# Shaping an antibody against ketopantoate hydroxymethyltransferase

The target is a Bacillota protein annotated as ketopantoate hydroxymethyltransferase, possibly just one domain of it.

Target sequence: MIPITFLEDVADYVDGRITKVVLNGYYEITDFDVKQVREGIINMEYKVHNGAVPLITLIELRDSSNNVISSNNVYVPITTDTIITQTIRVKEG

The binder is an antibody Fv, made of heavy (HC) and light (LC) variable domains.

Starting sequences: VH: QVQLVESGGGVVQPGRSLRLSCAASGFTFSSYTMHWVRQAPGKGLEWVALIRLNPSDKYYADSVKGRFTISRDNSKNTVYLQVNTLRAEDTALYYCARFDGVLSGDKKVALDYWGQGTLVTVSS VL: QSVLTQPPSVSAAPGQMVTISCSGSSSYFGFPGVSWYQHLPGTAPKLLIYDNNKRPSGIPDRFSGSKSGTSVTLGITGLQTGDEADYYCGTQDLLNNSWVFGGGTKLTVL

The site spans strands and loops, mixing nonpolar side chains (Tyr26, Pro54, Leu55, Leu58, Val68) with polar ones (Asn24, Thr57, Ser71, Asn73). Numbering is sequential along each chain, and residues without HC or LC belong to the target.

All structures and outcomes here are computed, with no experiment to confirm them. Each candidate is compared with the baseline, the best design so far, and combines swaps whose separate effects are unknown.

## Candidate 1

Alanine replaces HC Val109, which rests against Tyr26, and phenylalanine replaces LC Leu95, which grazes Leu55 and Tyr75. The result is a poorer predicted binder, with no reliable placement on the target. Alanine may be too short to cover Tyr26, or phenylalanine too bulky.

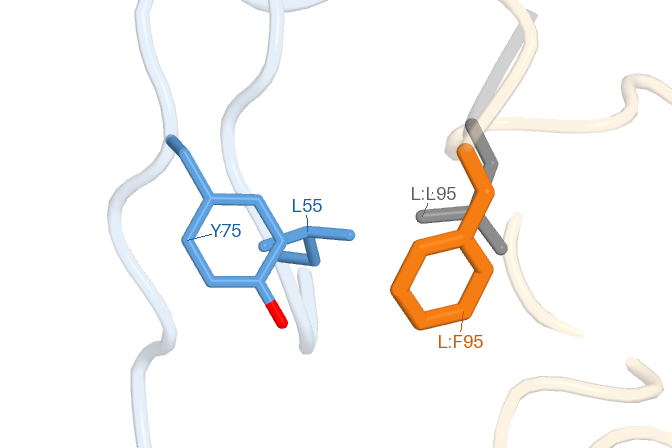
Phenylalanine in place of LC Leu95 near Leu55 and Tyr75, with the old side chain gray, the new one orange and the target blue. Here and below, any dashes link polar atoms that lie close in one sampled model; the text follows the consensus of the predictions, so the two can differ.

## Candidate 2

Threonine stands in place of HC Asn54, which brushes Val68 and Ser71, and histidine in place of HC Tyr59, which hydrogen-bonds to Asn73. This is a better predicted binder and becomes the baseline. HC Thr54 keeps the same faint contacts and HC His59 only skims Asn73, so contacts do not explain the gain.

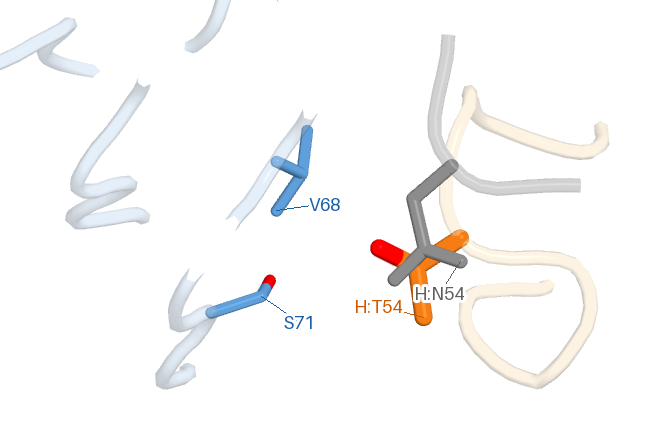
Threonine in place of HC Asn54, beside Val68 and Ser71.

## Candidate 3

Proline replaces HC Val102, which lies against Tyr26 and Glu28, while serine replaces LC Asn97, a hydrogen-bond partner of Thr57. The candidate is a far poorer predicted binder, and its position is uncertain. Proline may distort the loop, and serine may fall short of Thr57.

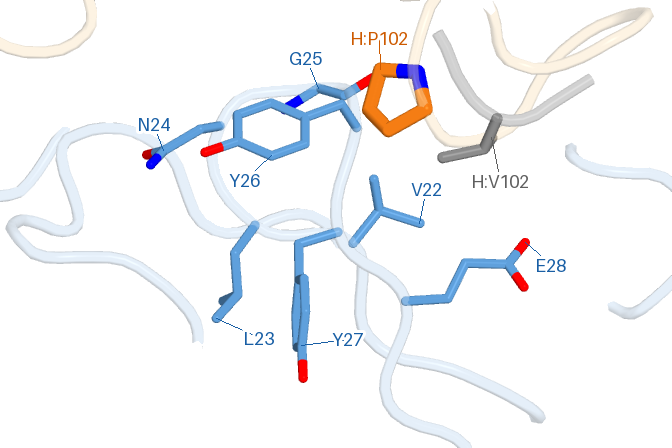
Proline in place of HC Val102, overlaid on the earlier pose beside target residues Val22 through Glu28.

## Candidate 4

Here lysine takes the place of HC Arg52, which leans on Leu58, and serine that of HC Thr54, lightly touching Val68 and Ser71. A far poorer predicted binder results, without a dependable pose. Lysine preserves the charge, so the loss may reflect arginine's flat end group or threonine's methyl.

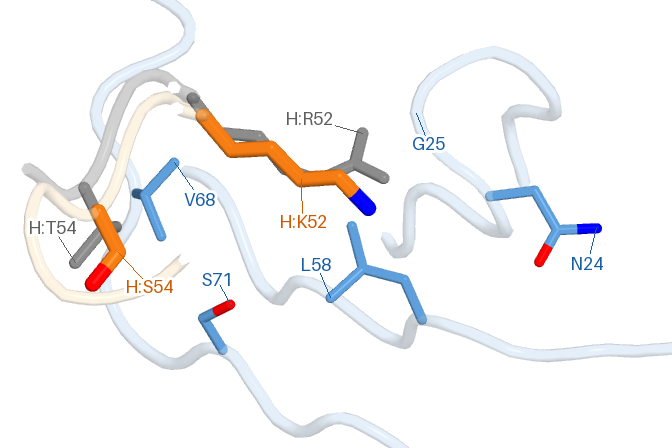
Lysine in place of HC Arg52 and serine in place of HC Thr54, with Leu58, Val68 and Ser71.

## Candidate 5

Valine replaces HC Lys107, which skims Tyr26, and isoleucine replaces LC Pro32, which sits against that ring. Together they give a poorer predicted binder that cannot be placed confidently. Proline restricts the backbone, so removing it may loosen the loop.

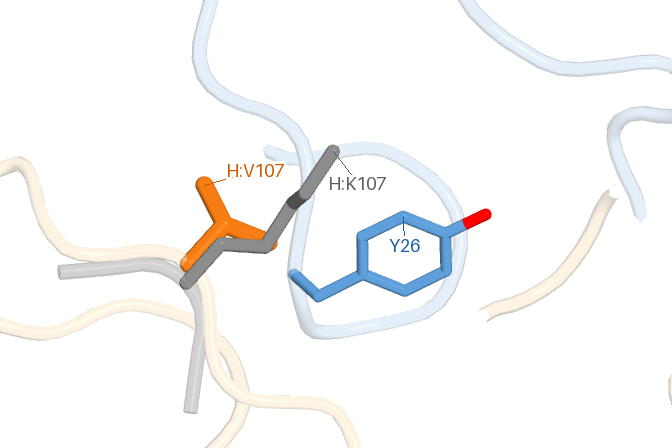
Valine in place of HC Lys107, near Tyr26.

## Candidate 6

Serine goes in place of HC Asp57, which grazes Leu58, Ser71 and Asn73, and phenylalanine in place of LC Asn97, hydrogen-bonded to Thr57. This makes a poorer predicted binder.

HC Ser57 has no lasting contact, and LC Phe97 lies against Thr57 and Asn73. HC Thr54 settles against Val68, while LC Leu94 loses Pro54. Phenylalanine's ring cannot replace the lost hydrogen bond, a plausible cost on this polar patch.

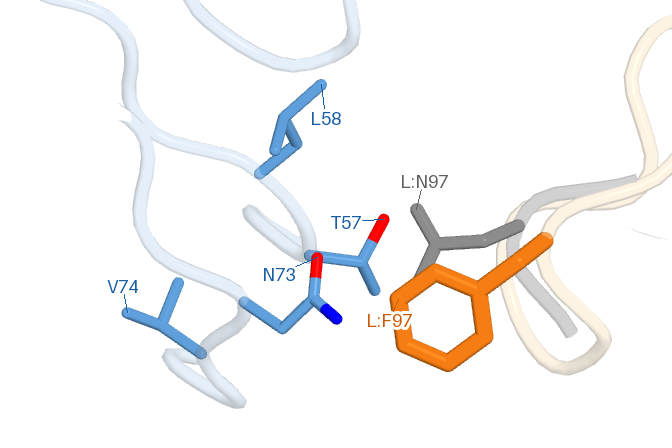
Phenylalanine in place of LC Asn97, with Thr57, Leu58 and Asn73.

## Candidate 7

Leucine replaces LC Tyr28, which covers Pro54 and Leu55, and isoleucine replaces LC Phe31, also against Pro54. The design is a far poorer predicted binder, with no trustworthy pose. Aromatic faces stack well on proline, which branched side chains may imitate badly.

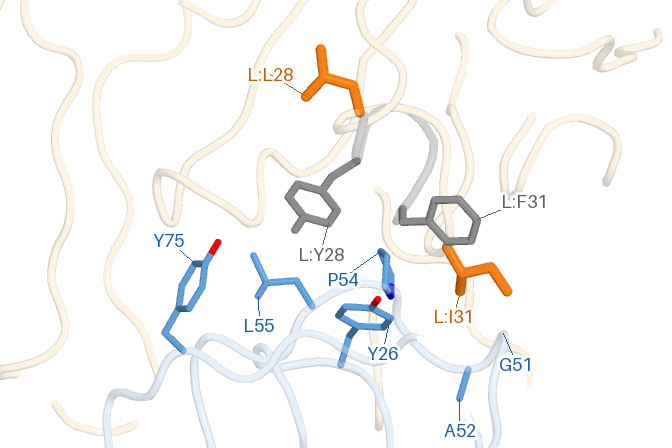
Leucine in place of LC Tyr28 and isoleucine in place of LC Phe31, around Pro54 and Leu55.

## Candidate 8

Arginine stands in place of HC Phe99, which brushes Gly25, and tyrosine in place of LC Phe31, against Pro54. As a predicted binder it is about equal to the baseline, which stays.

HC Arg99 hydrogen-bonds to the Gly25 backbone, and the HC Gly101 backbone to Arg62. LC Tyr31 keeps a ring on Pro54. Burying polar groups costs them their water, which may offset the new bonds.

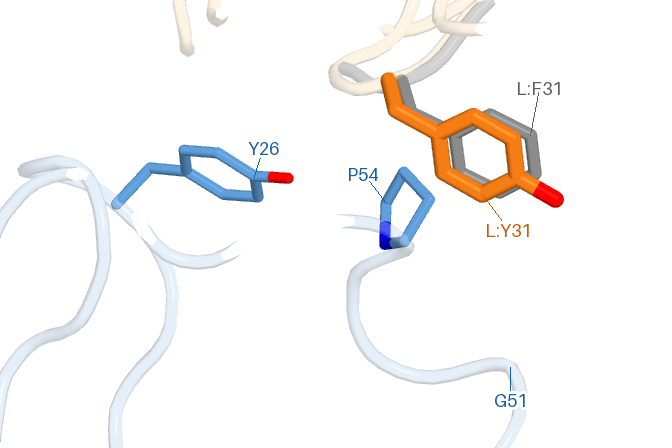
Tyrosine in place of LC Phe31, with Tyr26, Gly51 and Pro54.

## Candidate 9

Asparagine replaces HC Asp57, in light contact with Leu58, Ser71 and Asn73, and valine replaces LC Leu95, now resting on Leu55. Out comes a better predicted binder, and both swaps enter the baseline.

HC Asn57 keeps those light contacts, while LC Val95 only grazes Leu55 and Thr57. In the starting design, HC Asp57 lies near the negative Glu60, so removing its charge while keeping its shape may help.

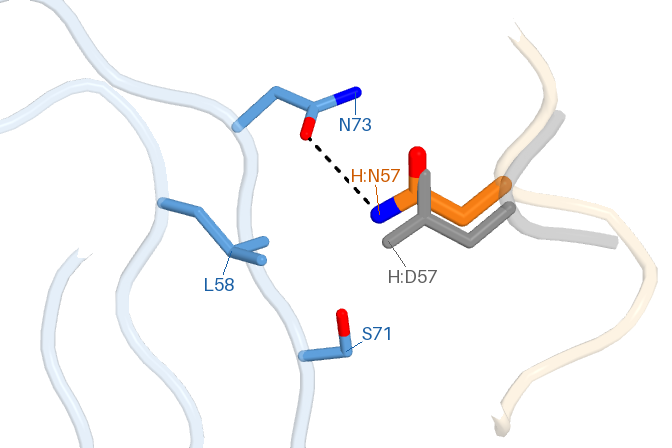
Asparagine in place of HC Asp57, beside Leu58, Ser71 and Asn73.

## Candidate 10

Threonine replaces HC Gly101, which skims Gly25 and Tyr26. Leucine replaces LC Phe31, against Pro54, and alanine replaces LC Val95, faintly touching Leu55 and Thr57. This is a far poorer predicted binder, its placement unresolved. Losing the ring on Pro54 may matter, as may losing glycine's flexibility.

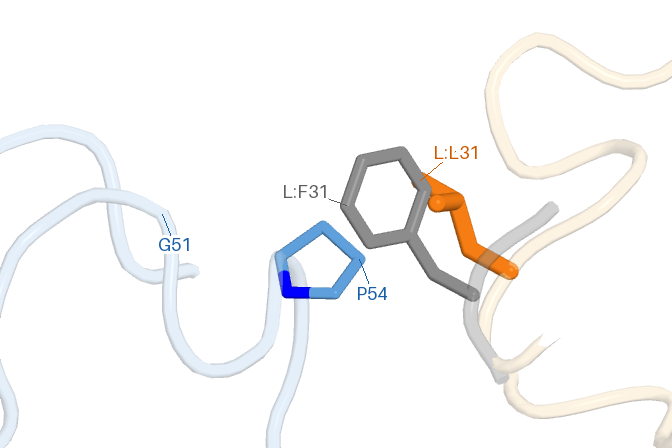
Leucine in place of LC Phe31, near Gly51 and Pro54.

## Candidate 11

Leucine goes in place of LC Tyr28, over Pro54 and Leu55. Tyrosine goes in place of LC Leu94, which contacts Asn24 and Pro54 and hydrogen-bonds through its backbone to Thr57. The pair yields a far poorer predicted binder.

LC Leu28 reaches only Pro54. LC Tyr94 keeps leucine's contacts and adds Leu55, but LC Asn97 loses its bond to Thr57. That loss, or the missing LC Tyr28 ring, may outweigh the added contact.

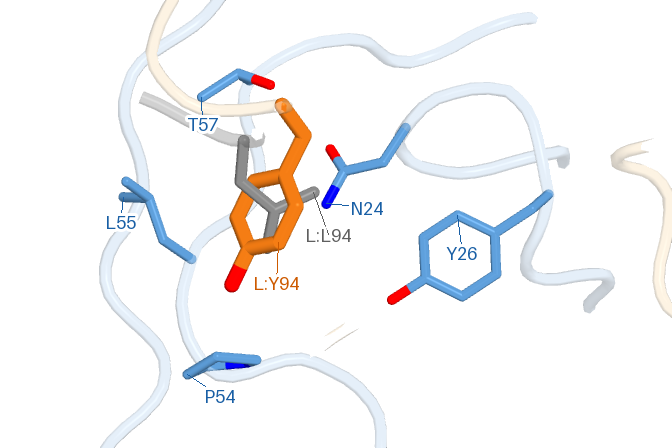
Tyrosine in place of LC Leu94, with Asn24, Pro54, Leu55 and Thr57.

## Candidate 12

Tyrosine replaces HC Arg52, against Leu58. Phenylalanine replaces LC Gly33, which has no stable contact, and histidine replaces LC Asn97, hydrogen-bonded to Thr57. The candidate is a far better predicted binder, and the baseline takes all three.

HC Tyr52 keeps Leu58, and LC Phe33 meets Tyr26. LC His97 hydrogen-bonds to the Thr57 backbone while lying against Thr57 and Asn73. HC Phe99 closes on Gly25 and LC Pro32 on Pro54, while LC Tyr28 leaves Pro54 and Leu55, and LC Phe31 leaves Pro54. The gain plausibly comes from fuller coverage of Tyr26 and from histidine offering both a ring and a hydrogen bond.

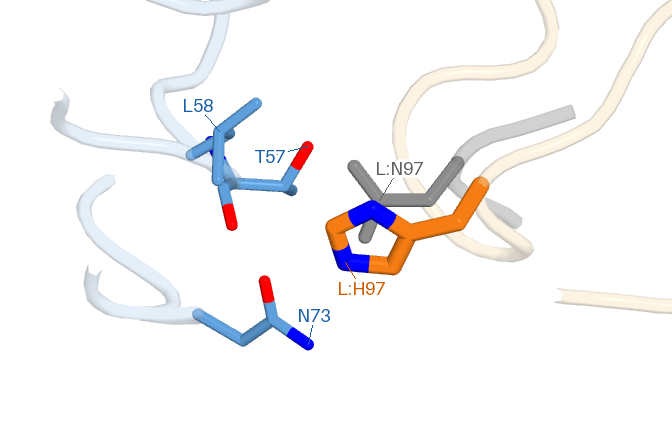
Histidine in place of LC Asn97, with Thr57, Leu58 and Asn73.

## Candidate 13

Leucine takes the place of HC Asn57, now hydrogen-bonded to Asn73. Serine takes that of LC His97, which bonds to the Thr57 backbone and contacts Asn73. A far poorer predicted binder follows, with no settled pose. Leucine's side chain cannot hydrogen-bond and serine is short, so this polar patch may go unpartnered.

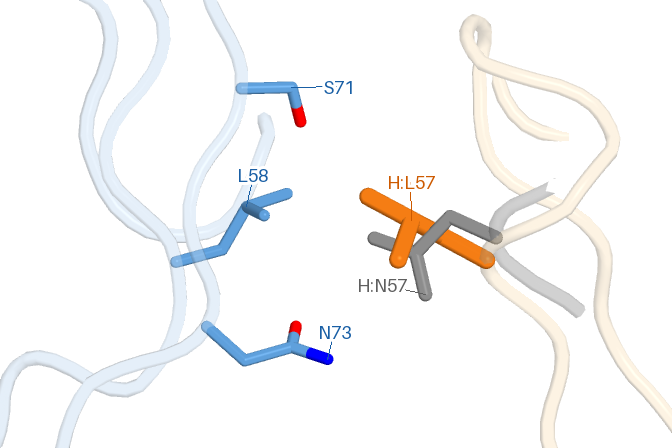
Leucine in place of HC Asn57, near Leu58, Ser71 and Asn73.

## Candidate 14

Isoleucine replaces LC Val95, which brushes Leu55, Thr57 and Tyr75, and serine replaces LC His97, the partner of Thr57 and Asn73. This too is a far poorer predicted binder that cannot be reliably positioned. Serine at LC 97 recurs in large losses, making it the likelier cause, though it is never tried alone.

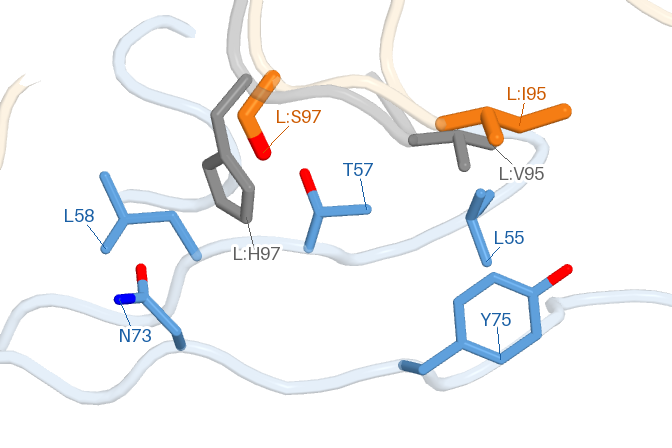
Isoleucine in place of LC Val95 and serine in place of LC His97, with Leu55, Thr57, Asn73 and Tyr75.

## Candidate 15

Threonine replaces HC Asn57, bonded to Asn73, and tyrosine replaces HC Phe99, against Gly25. Leucine replaces LC Phe29, which spans Pro54, Leu55 and Pro77. The combination is a far poorer predicted binder, with an uncertain pose. Threonine may not reach Asn73, and leucine may cover the prolines less well.

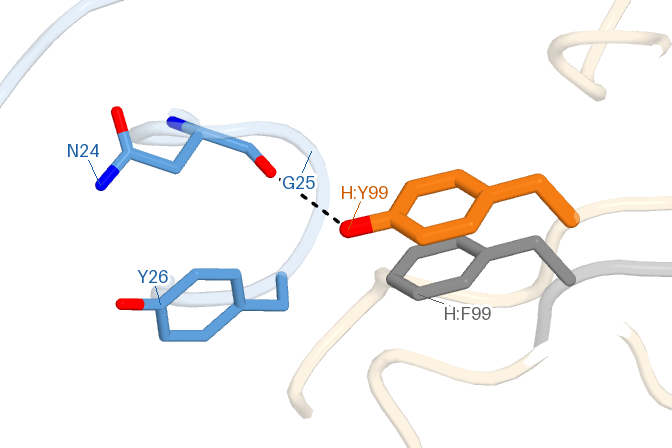
Tyrosine in place of HC Phe99, beside Asn24, Gly25 and Tyr26.

## Candidate 16

Leucine stands in place of HC Tyr52, against Leu58, and arginine in place of HC Lys107, against Tyr26. Arginine also replaces LC Phe29, over Pro54, Leu55 and Pro77. These make a far poorer predicted binder, lacking a credible placement. Losing two rings and putting charge on a nonpolar patch are plausible causes.

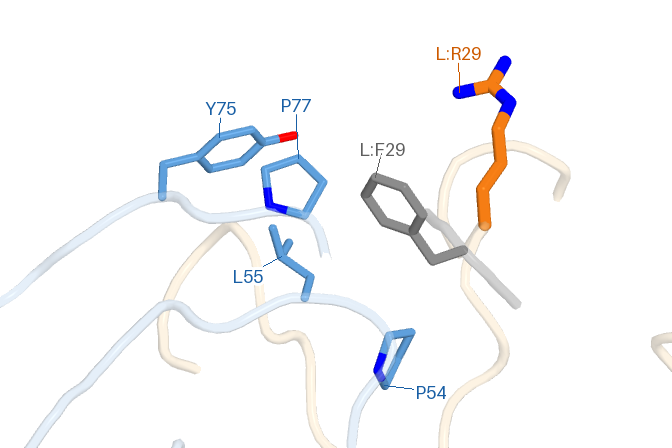
Arginine in place of LC Phe29, with Pro54, Leu55, Tyr75 and Pro77.

## Candidate 17

Leucine replaces HC Phe99, against Gly25. Phenylalanine replaces LC Leu94, which contacts Asn24, Pro54 and Leu55 and bonds through its backbone to Thr57. Neither a better nor a poorer predicted binder emerges, so the baseline stays.

HC Leu99 has no steady contact. LC Phe94 keeps Asn24 and the bond but shifts to Tyr26, and LC Phe31 takes over Pro54 and Leu55. LC Pro32 leaves Pro54, while LC Gln92 and LC His97 lose their bonds to the target's backbone. Gains and losses apparently cancel.

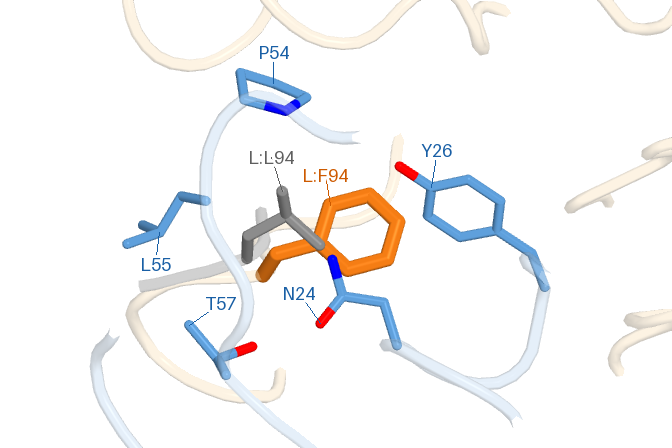
Phenylalanine in place of LC Leu94, with Asn24, Tyr26, Pro54, Leu55 and Thr57.

## The resulting design

Candidate 12 is best overall, a far better predicted binder than the start, with a confidently modelled interface. It carries the swaps HC Tyr52, Thr54, Asn57 and His59, and LC Phe33, Val95 and His97.

Final sequences: VH: QVQLVESGGGVVQPGRSLRLSCAASGFTFSSYTMHWVRQAPGKGLEWVALIYLTPSNKHYADSVKGRFTISRDNSKNTVYLQVNTLRAEDTALYYCARFDGVLSGDKKVALDYWGQGTLVTVSS VL: QSVLTQPPSVSAAPGQMVTISCSGSSSYFGFPFVSWYQHLPGTAPKLLIYDNNKRPSGIPDRFSGSKSGTSVTLGITGLQTGDEADYYCGTQDLVNHSWVFGGGTKLTVL

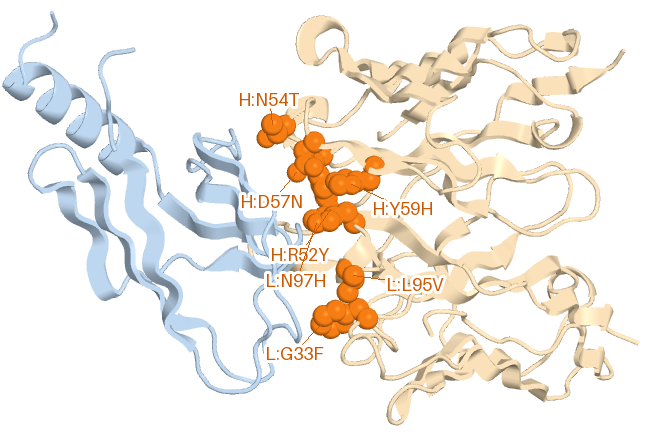
The final complex, with the target pale blue, the binder pale orange and the changed side chains as orange spheres.

## What this target wants

The predictions favor broad nonpolar coverage. Tyr26 is surrounded by HC Val102 and Val109, the long HC Lys107 side chain and aromatic LC Phe33. The Pro54–Leu55 loop suits an aromatic ring, here LC Phe29, supported by LC Pro32 and Leu94. HC Tyr52 offers a flat face to Leu58, and HC Leu53 covers Val68.

At the polar patches they favor neutral hydrogen-bond partners: HC Asn57 for Asn73, LC Gln92 for the Asn24 backbone, and LC His97 and the LC Leu94 backbone for Thr57. HC 99 appears more tolerant.

With the caveat that no swap is isolated, the predictions argue against serine at LC 97, negative charge near Glu60, proline at HC 102, and removing the aromatic rings around Pro54.